# Mutating a nanobody against a Campylobacter hepaticus thioredoxin family protein

The starting design is a nanobody modelled against a thioredoxin family protein from Campylobacter hepaticus. Every structure and binding effect here is computed, not measured. Residues are numbered sequentially along each chain, without an antibody numbering scheme.

Target sequence: MVKVLGLGCISCKTLYVKLQKLIEELNLDVKLIYITDLKLIASYNITTMPILIINEKVICYGRIPNDEKLKEFVLNNIKK

Starting nanobody: QVQLAETGGGLVQPGGARTLSCAASESILDFVLMGWYRQAPGKPRELVAEIYLEGEINYGDSLKGRFTISRDNAANTVNLQMNNLAPEDTALYYCNAIRFEDGEVLDYWGQGTQVTVSS

Structure prediction before any mutation:
Amino acid sequence: MVKVLGLGCISCKTLYVKLQKLIEELNLDVKLIYITDLKLIASYNITTMPILIINEKVICYGRIPNDEKLKEFVLNNIKK
Amino acid sequence: QVQLAETGGGLVQPGGARTLSCAASESILDFVLMGWYRQAPGKPRELVAEIYLEGEINYGDSLKGRFTISRDNAANTVNLQMNNLAPEDTALYYCNAIRFEDGEVLDYWGQGTQVTVSS
């Protein structure tokens, strides 16, 4: 499960689109969701969005990783 | 609803240059990603160039630095400058635009414009 937490910022939308393209290109069997629930986002105690979560683990926040790093994050974390 | 119109195609001599323009029926600033794809007869569609709203640009692997994508906010167009064209660049060139709305990625395509490089 890959989650992007954000309130509609351009960076948040960009991260989501990059993840969807990556999942499709690699034909990964993983669900991608976008979460805008303010209470849920606040529960992570992270004030800088976007927030990338893979399998319930916060992977990064505040900035979009470059494409190579993003691919590494997805592939390394969707298995476990 | 959203319409993308490509212009600038046609017949070009080898080594020539051409600029393609994609005009959108809505502001190009509403799209997270816009780009150009091409498809030659009997081949799969391939990425030529794309530009994110935040300014990041990616090019397809086979273009050898001959193509440049840019956004013209005043004209409301996304443009593809093609230089040193060769017969292998002959293809139908498509404009693509991506909107993110309510948790969904919405994908829009133009009808395409033909670029033909004579041999």
């Amino acid at each position: 499960m890959v989650k992007v937490l954000g309130l509609g910022c351009i960076s948040c939308k960009t991260l989501y689109v990059k993840l969807q393209k990556l999942i499709e290109e690699l034909n990964l069997d993983v669900k991608l969701i976008y979460i805008t629930d303010l209470k849920l986002i606040a529960s992570y105690n992270i004030t800088t969005m976007p927030i990338l979560i893979i399998n319930e683990k916060v992977i990064c926040y505040g900035r979009i990783p470059n494409d190579e790093k993003l691919k590494e994050f997805v592939l390394n974390n969707i298995k476990k | 609803q959203v319409q993308l119109a490509e212009t600038g195609g046609g017949l070009v001599q080898p080594g020539g240059a051409r600029t393609l323009s994609c005009a959108a029926s809505e502001s190009i600033l509403d799209f997270v990603l816009m780009g150009w794809y091409r498809q030659a007869p009997g081949k799969p569609r391939e990425l030529v160039a794309e530009i994110y709203l935040e300014g990041e640009i990616n090019y397809g692997d086979s273009l050898k630095g001959r193509f440049t994508i840019s956004r013209d906010n005043a004209a409301n167009t996304v443009n593809l400058q093609m230089n040193n064209l060769a017969p292998e660049d002959t293809a139908l060139y498509y404009c693509n635009a991506i909107r993110f709305e309510d948790g969904e990625v919405l994908d829009y395509w133009g009808q395409g414009t033909q670029v033909t490089v004579s041999s």

The nanobody lies along a helical stretch of the target. In CDR1, Val32 touches target Lys13, Thr14 and Val17, and Leu33 meets Lys21. In CDR2, Glu50 and Glu56 form salt bridges with target Lys21 and Lys18 respectively, Tyr52 rests on Thr14 and Lys18, and Leu53 and Glu54 meet Ile10. In CDR3, Ile98 covers target Val17, while Phe100 and Val105 sit around Tyr16.

Each candidate mutates the parent, meaning the best design so far, and is compared with it.

## Candidate 1: F100Y

By the model's reckoning, the F100Y variant is a weaker binder than the parent. Binder Phe100 lies against target Lys13, Tyr16 and the strand residue Tyr34. Tyrosine adds only a hydroxyl, yet the variant cannot be placed reliably, and the contacts do not explain why.

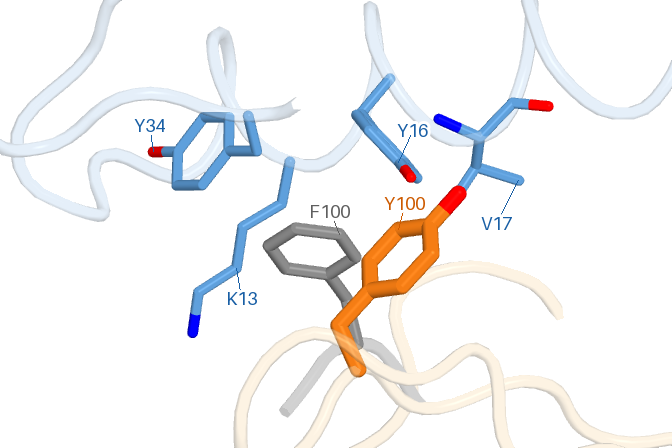
F100Y overlaid on the parent's pose, with the old side chain gray, the new one orange, and target Lys13, Tyr16, Val17 and Tyr34 blue. These views use one predicted model apiece and draw its polar contacts as dashes; only those that persist from model to model count as bonds in the text.

## Candidate 2: Y52R, I98D, F100Y

Taken together, Y52R, I98D and F100Y appear to disfavor binding in the model. No dependable pose emerges. Arginine at binder position 52 would bring positive charge toward target Lys18, and aspartate at 98 would put a charge against nonpolar Val17. Either could hurt, but F100Y already loses ground alone.

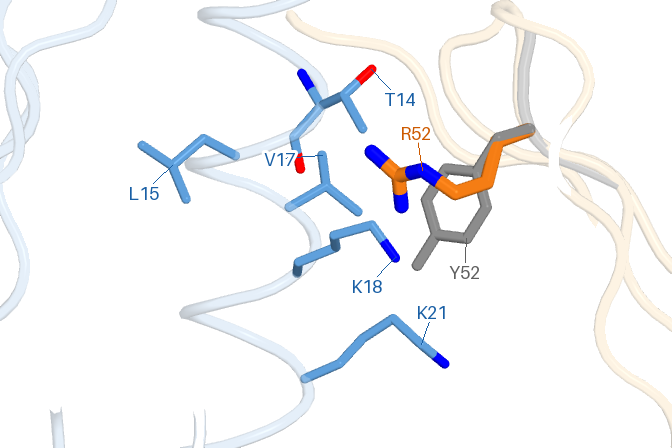
Y52R overlaid on the parent's pose, near target Thr14, Val17, Lys18 and Lys21.

## Candidate 3: E54D, V105P

For the E54D/V105P variant, predicted affinity relative to the parent falls. Binder Glu54 touches target Ile10 and hydrogen-bonds to Ser11, while Val105 meets Tyr16 and Gln20. Aspartate has less reach and proline constrains CDR3, but the uncertain pose leaves their effects unresolved.

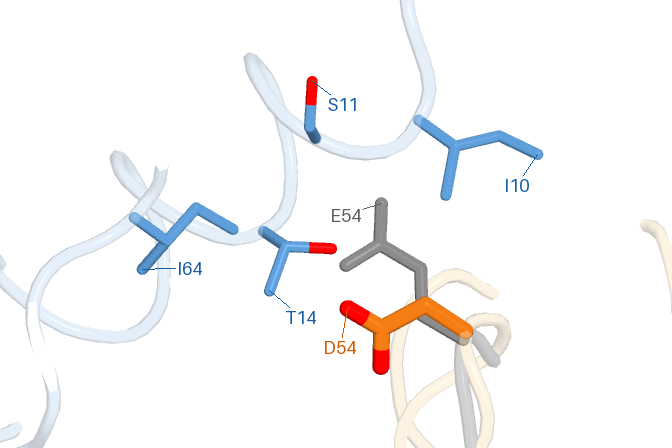
E54D near target Ile10, Ser11 and Thr14.

## Candidate 4: F100Y, D107R

Under F100Y and D107R, predicted affinity goes up. Binder Tyr100 keeps the phenylalanine's contacts. In CDR3, Asp107 has no lasting target contact, whereas the long, positive Arg107 forms a salt bridge with target Glu24. Since F100Y alone is unfavorable, the arginine probably supplies the gain.

Elsewhere, binder Tyr52 gains a hydrogen bond to target Asp67, Glu50 comes near that same acid, and Val32 leaves Lys13. Both mutations enter the parent.

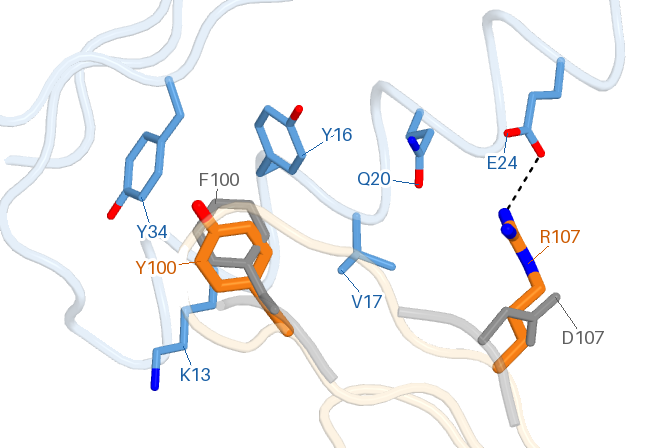
F100Y and D107R with target Lys13, Tyr16, Glu24 and Tyr34.

## Candidate 5: V105F

Put simply, V105F is predicted to make this binder stick more tightly. Binder Val105 reaches target Tyr16 and Gln20; phenylalanine gives up Gln20 but spans Lys13, Tyr16, Val17 and Tyr34. The larger ring seems to suit this patch of aromatic and aliphatic surface.

Binder Val32 also regains target Lys13, Leu33 reaches Val17, and framework Tyr37 hydrogen-bonds to Lys21. Tyr52 and Glu50 no longer approach target Asp67. V105F is carried forward.

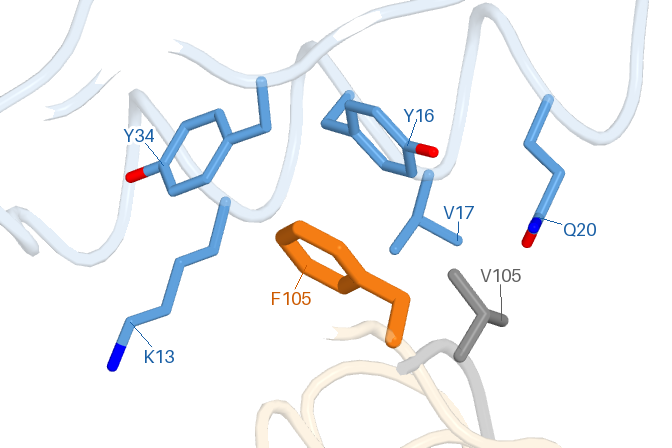
V105F among target Lys13, Tyr16, Val17, Gln20 and Tyr34.

## Candidate 6: G103H

By the model's reckoning, the G103H variant is about as good a binder as the parent. Gly103 in the binder's CDR3 has no regular partner, and histidine only grazes Thr36 in a target loop, apparently too little to matter. The parent is unchanged.

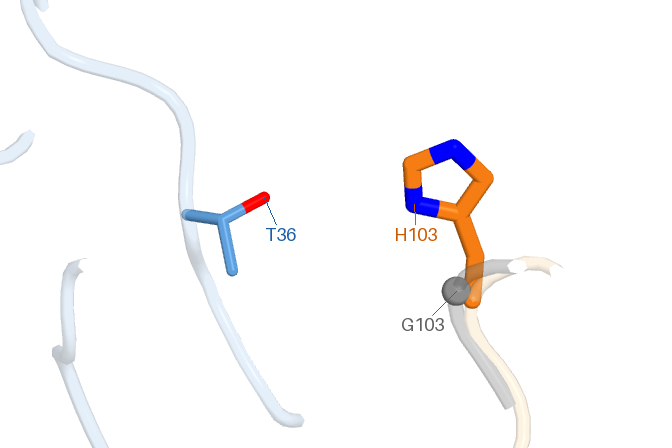
G103H beside target Thr36.

## Candidate 7: Y52T, F105N, R107Y

As a set, Y52T, F105N and R107Y appear to strongly disfavor binding in the prediction. The binder loses the Tyr52 ring, now over target Thr14, Val17 and Lys18, along with the Phe105 ring and the charge that pairs with target Glu24. The model finds no convincing placement, and any of these losses could contribute.

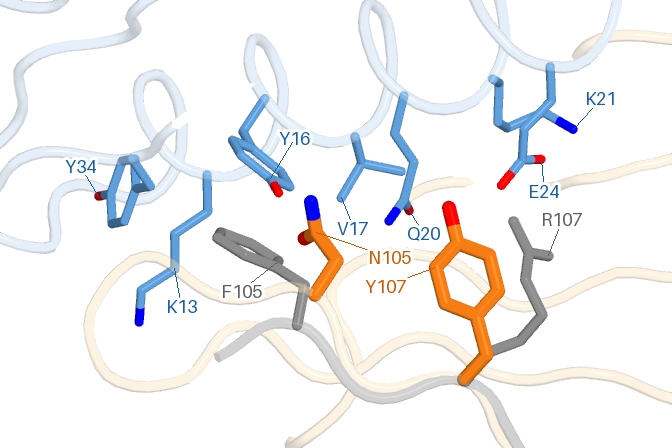
F105N and R107Y overlaid on the parent's pose, near target Tyr16, Val17, Glu24 and Tyr34.

## Candidate 8: V32Y, E50Q

For the V32Y/E50Q variant, computed affinity falls far below the parent's. Binder Val32 fits against target Lys13 and Val17, where tyrosine may be too bulky. Glutamine keeps Glu50's shape but lacks the charge for its salt bridge to target Lys21. With no trustworthy pose, both explanations remain open.

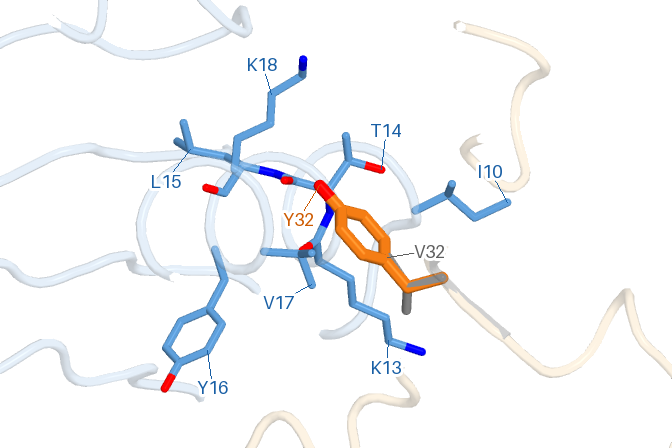
V32Y overlaid on the parent's pose, near target Lys13, Thr14 and Val17.

## Candidate 9: E50Y, E56Y, F105Y

Under E50Y, E56Y and F105Y, predicted affinity goes down sharply. The binder gives up the acids paired with target Lys21 and Lys18 and adds a hydroxyl to the ring beside Tyr16. The complex is poorly defined. Lost charge pairing is a plausible cause, though no mutation is isolated.

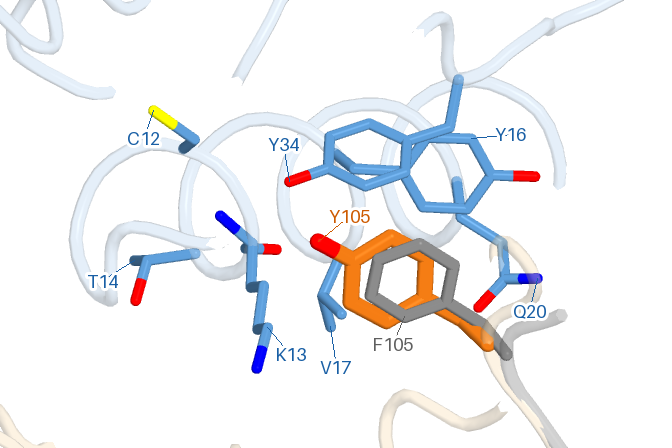
F105Y overlaid on the parent's pose, near target Lys13, Tyr16, Val17 and Tyr34.

## Candidate 10: L53I

Put simply, L53I is expected to leave this binder sticking much as before. Binder Leu53 only brushes target Ile10, and isoleucine lightly touches Ile10 and Thr14. Similar nonpolar side chains seem interchangeable at this edge. The parent keeps leucine.

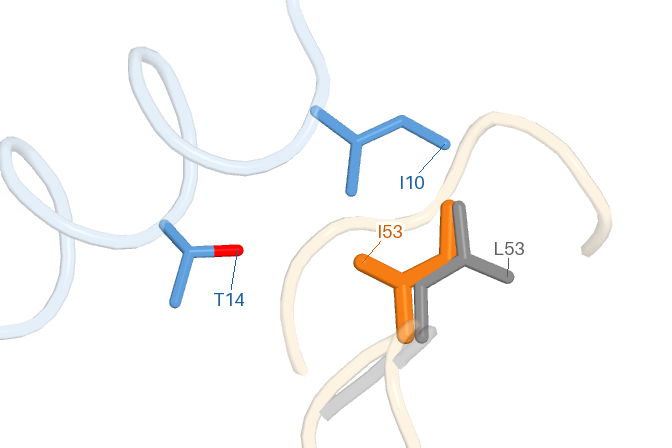
L53I beside target Ile10 and Thr14.

## Candidate 11: E54H

By the model's reckoning, the E54H variant is a much weaker binder than the parent. In the current parent, binder Glu54 rests on target Ile10 and hydrogen-bonds to Thr14. Histidine yields no reliable pose, suggesting that glutamate's charge or flexible reach matters here.

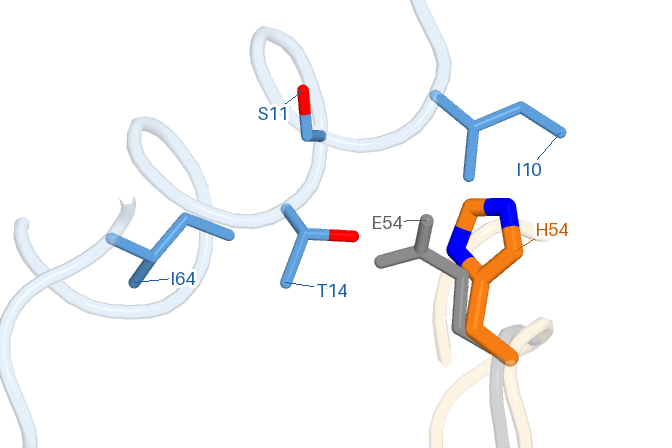
E54H overlaid on the parent's pose, near target Ile10, Ser11 and Thr14.

## Candidate 12: Y52D, L53Y, E54P

Taken together, Y52D, L53Y and E54P appear to disfavor modelled binding heavily. This CDR2 rewrite removes the ring over target Val17, adds bulk near Ile10, and drops the side chain that hydrogen-bonds to Thr14. The variant has no clear placement, and the cost cannot be divided among the three.

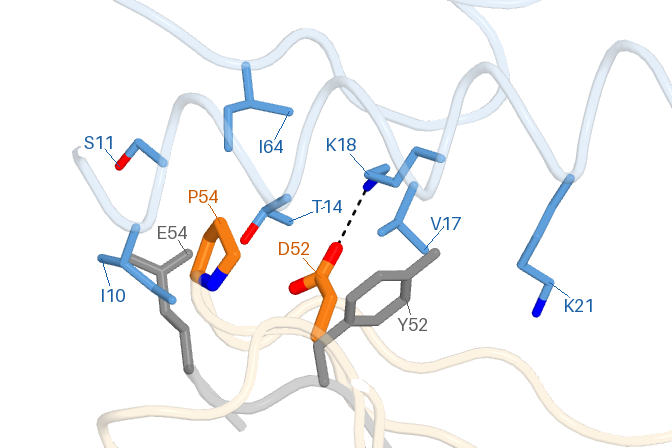
Y52D and E54P with target Ile10, Thr14, Val17 and Lys18.

## Candidate 13: E50A

For the E50A variant, predicted affinity relative to the parent falls steeply. Binder Glu50 lies against target Lys21 and pairs with its charge. Alanine can supply neither the reach nor the charge, and the pose becomes uncertain. This points to the salt bridge as an anchor, consistent with the candidates containing E50Q and E50Y.

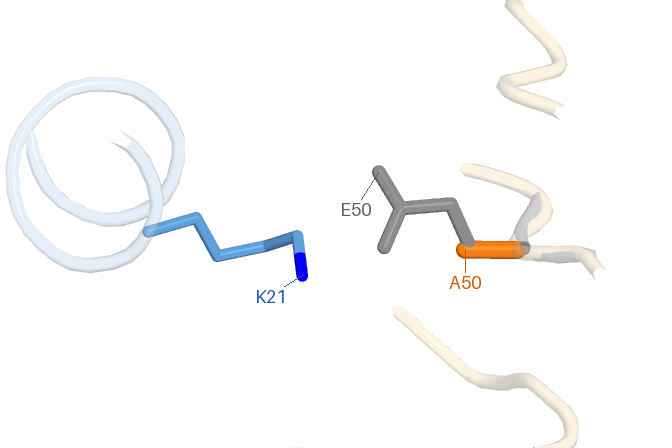
E50A overlaid on the parent's pose, beside target Lys21.

## Candidate 14: E56D, Y100F

Under E56D and Y100F, predicted affinity holds roughly steady. Binder Asp56, like the glutamate, pairs with target Lys18 while sitting near the like-charged Asp67. Phe100 keeps the tyrosine's contacts with target Lys13 and Tyr34, so the hydroxyl seems dispensable here. Binder Glu54 gains a hydrogen bond to the target's Ser11 backbone, without net benefit. Neither mutation is kept.

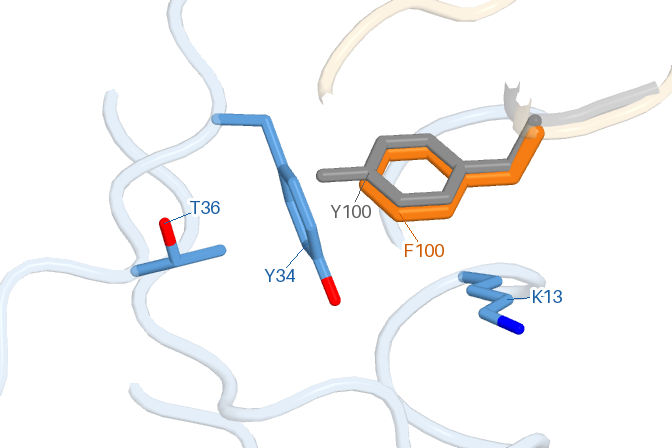
Y100F near target Lys13, Tyr34 and Thr36.

## Candidate 15: Y52N

Put simply, Y52N is predicted to make this binder stick far less tightly. Binder Tyr52 covers target Thr14, Val17 and Lys18, whereas the asparagine variant cannot be positioned with confidence. The broad ring probably provides coverage that a small polar group cannot, in line with the earlier candidates carrying arginine, threonine or aspartate here.

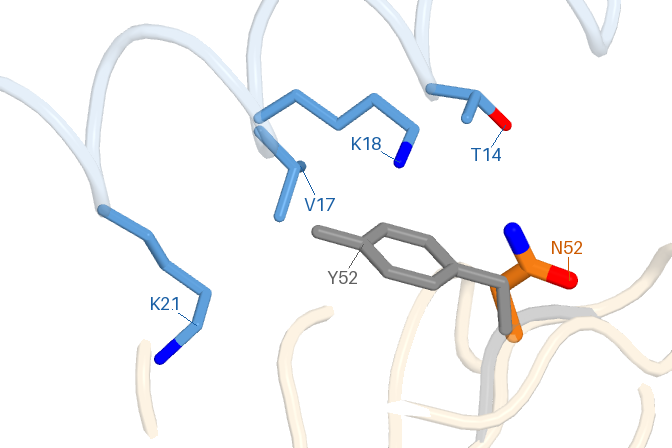
Y52N overlaid on the parent's pose, near target Thr14, Val17, Lys18 and Lys21.

## Candidate 16: Y100P

By the model's reckoning, the Y100P variant is a weaker binder than the parent. Proline retains tyrosine's contact with target Lys13 but not Tyr34. Binder Tyr37 loses its hydrogen bond to target Lys21, while Glu54 gains one to the Ser11 backbone. Shorter reach or a stiffer loop may explain the decline.

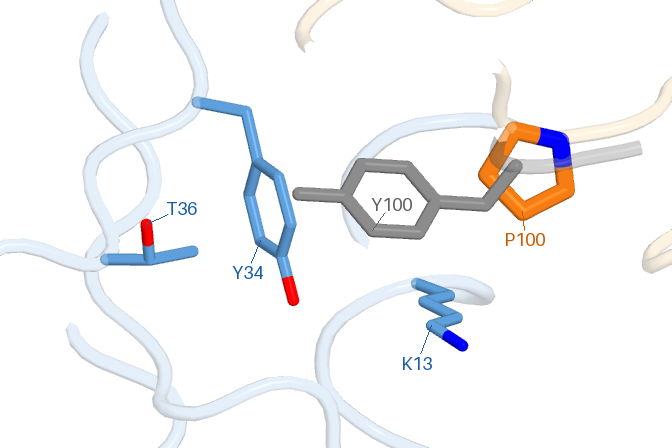
Y100P near target Lys13, Tyr34 and Thr36.

## Candidate 17: D30S, N58R, G103H

Taken together, D30S, N58R and G103H appear to favor binding in the model. In the binder's CDR2, Asn58 only skims target Asp67, whereas Arg58 forms a salt bridge with Glu25, despite nearing the positive Lys21. Positions 30 in CDR1 and 103 in CDR3 make no persistent target contact before or after.

The new bridge is the likeliest explanation, and G103H alone is about neutral, but N58R is not separated from D30S. All three enter the parent.

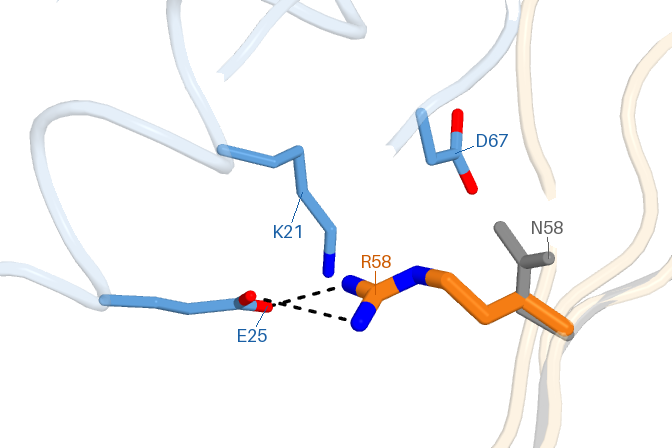
N58R with target Lys21, Glu25 and Asp67.

## Candidate 18: I98G, R107Q

For the I98G/R107Q variant, predicted affinity falls well below the parent's. Glycine removes the binder side chain covering target Val17. Glutamine would ease Arg107's possible repulsion with target Lys21 but forfeits the Glu24 salt bridge. No credible pose results, and either loss could be responsible.

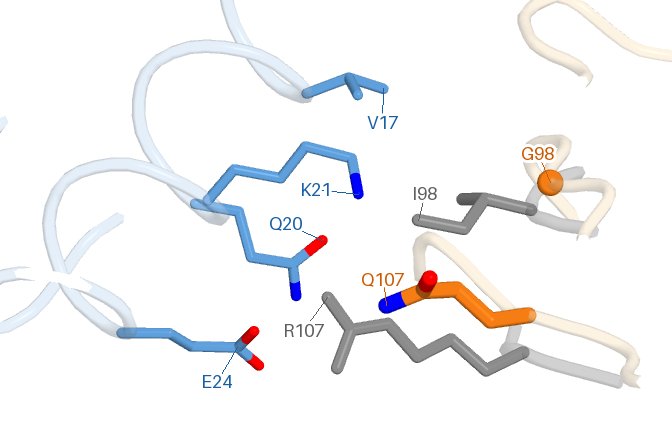
R107Q and I98G with target Val17, Gln20, Lys21 and Glu24.

## The resulting design

Candidate 17 is the best overall, carrying D30S, N58R, F100Y, G103H, V105F and D107R. It is predicted to bind far better than the start, with moderate confidence in its interface.

Final nanobody: QVQLAETGGGLVQPGGARTLSCAASESILSFVLMGWYRQAPGKPRELVAEIYLEGEIRYGDSLKGRFTISRDNAANTVNLQMNNLAPEDTALYYCNAIRYEDHEFLRYWGQGTQVTVSS

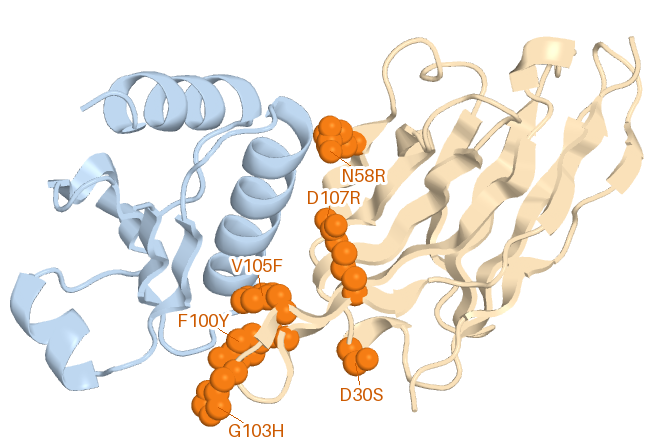
The final complex, with the target pale blue, the binder pale orange, and side chains that differ from the start as orange spheres.

## What this target wants

The predictions favor broad side chains over the target's helical face. Binder Tyr52 covers target Thr14, Val17 and Lys18, and Phe105 spans Lys13, Tyr16, Val17 and Tyr34. Either phenylalanine or tyrosine serves at binder position 100 in the later background. Val32, Leu33 and Ile98 complete the nonpolar cover of target Val17, though none is tested alone.

Around this core, the predictions favor complementary charges: binder Glu50 for target Lys21, an acid at 56 for Lys18, Arg107 for Glu24, and probably Arg58 for Glu25. Binder Glu54 is worth keeping beside target Ile10, although its hydrogen bonds vary and none persists in the final model. Binder positions 53 and 103 tolerate the isoleucine and histidine tried there.

The changes to avoid, by these predictions, are small polar residues at binder position 52, loss of the acid at 50, histidine at 54 and proline at 100. Combinations that strip away salt bridges along with nonpolar cover also fare very poorly in the model.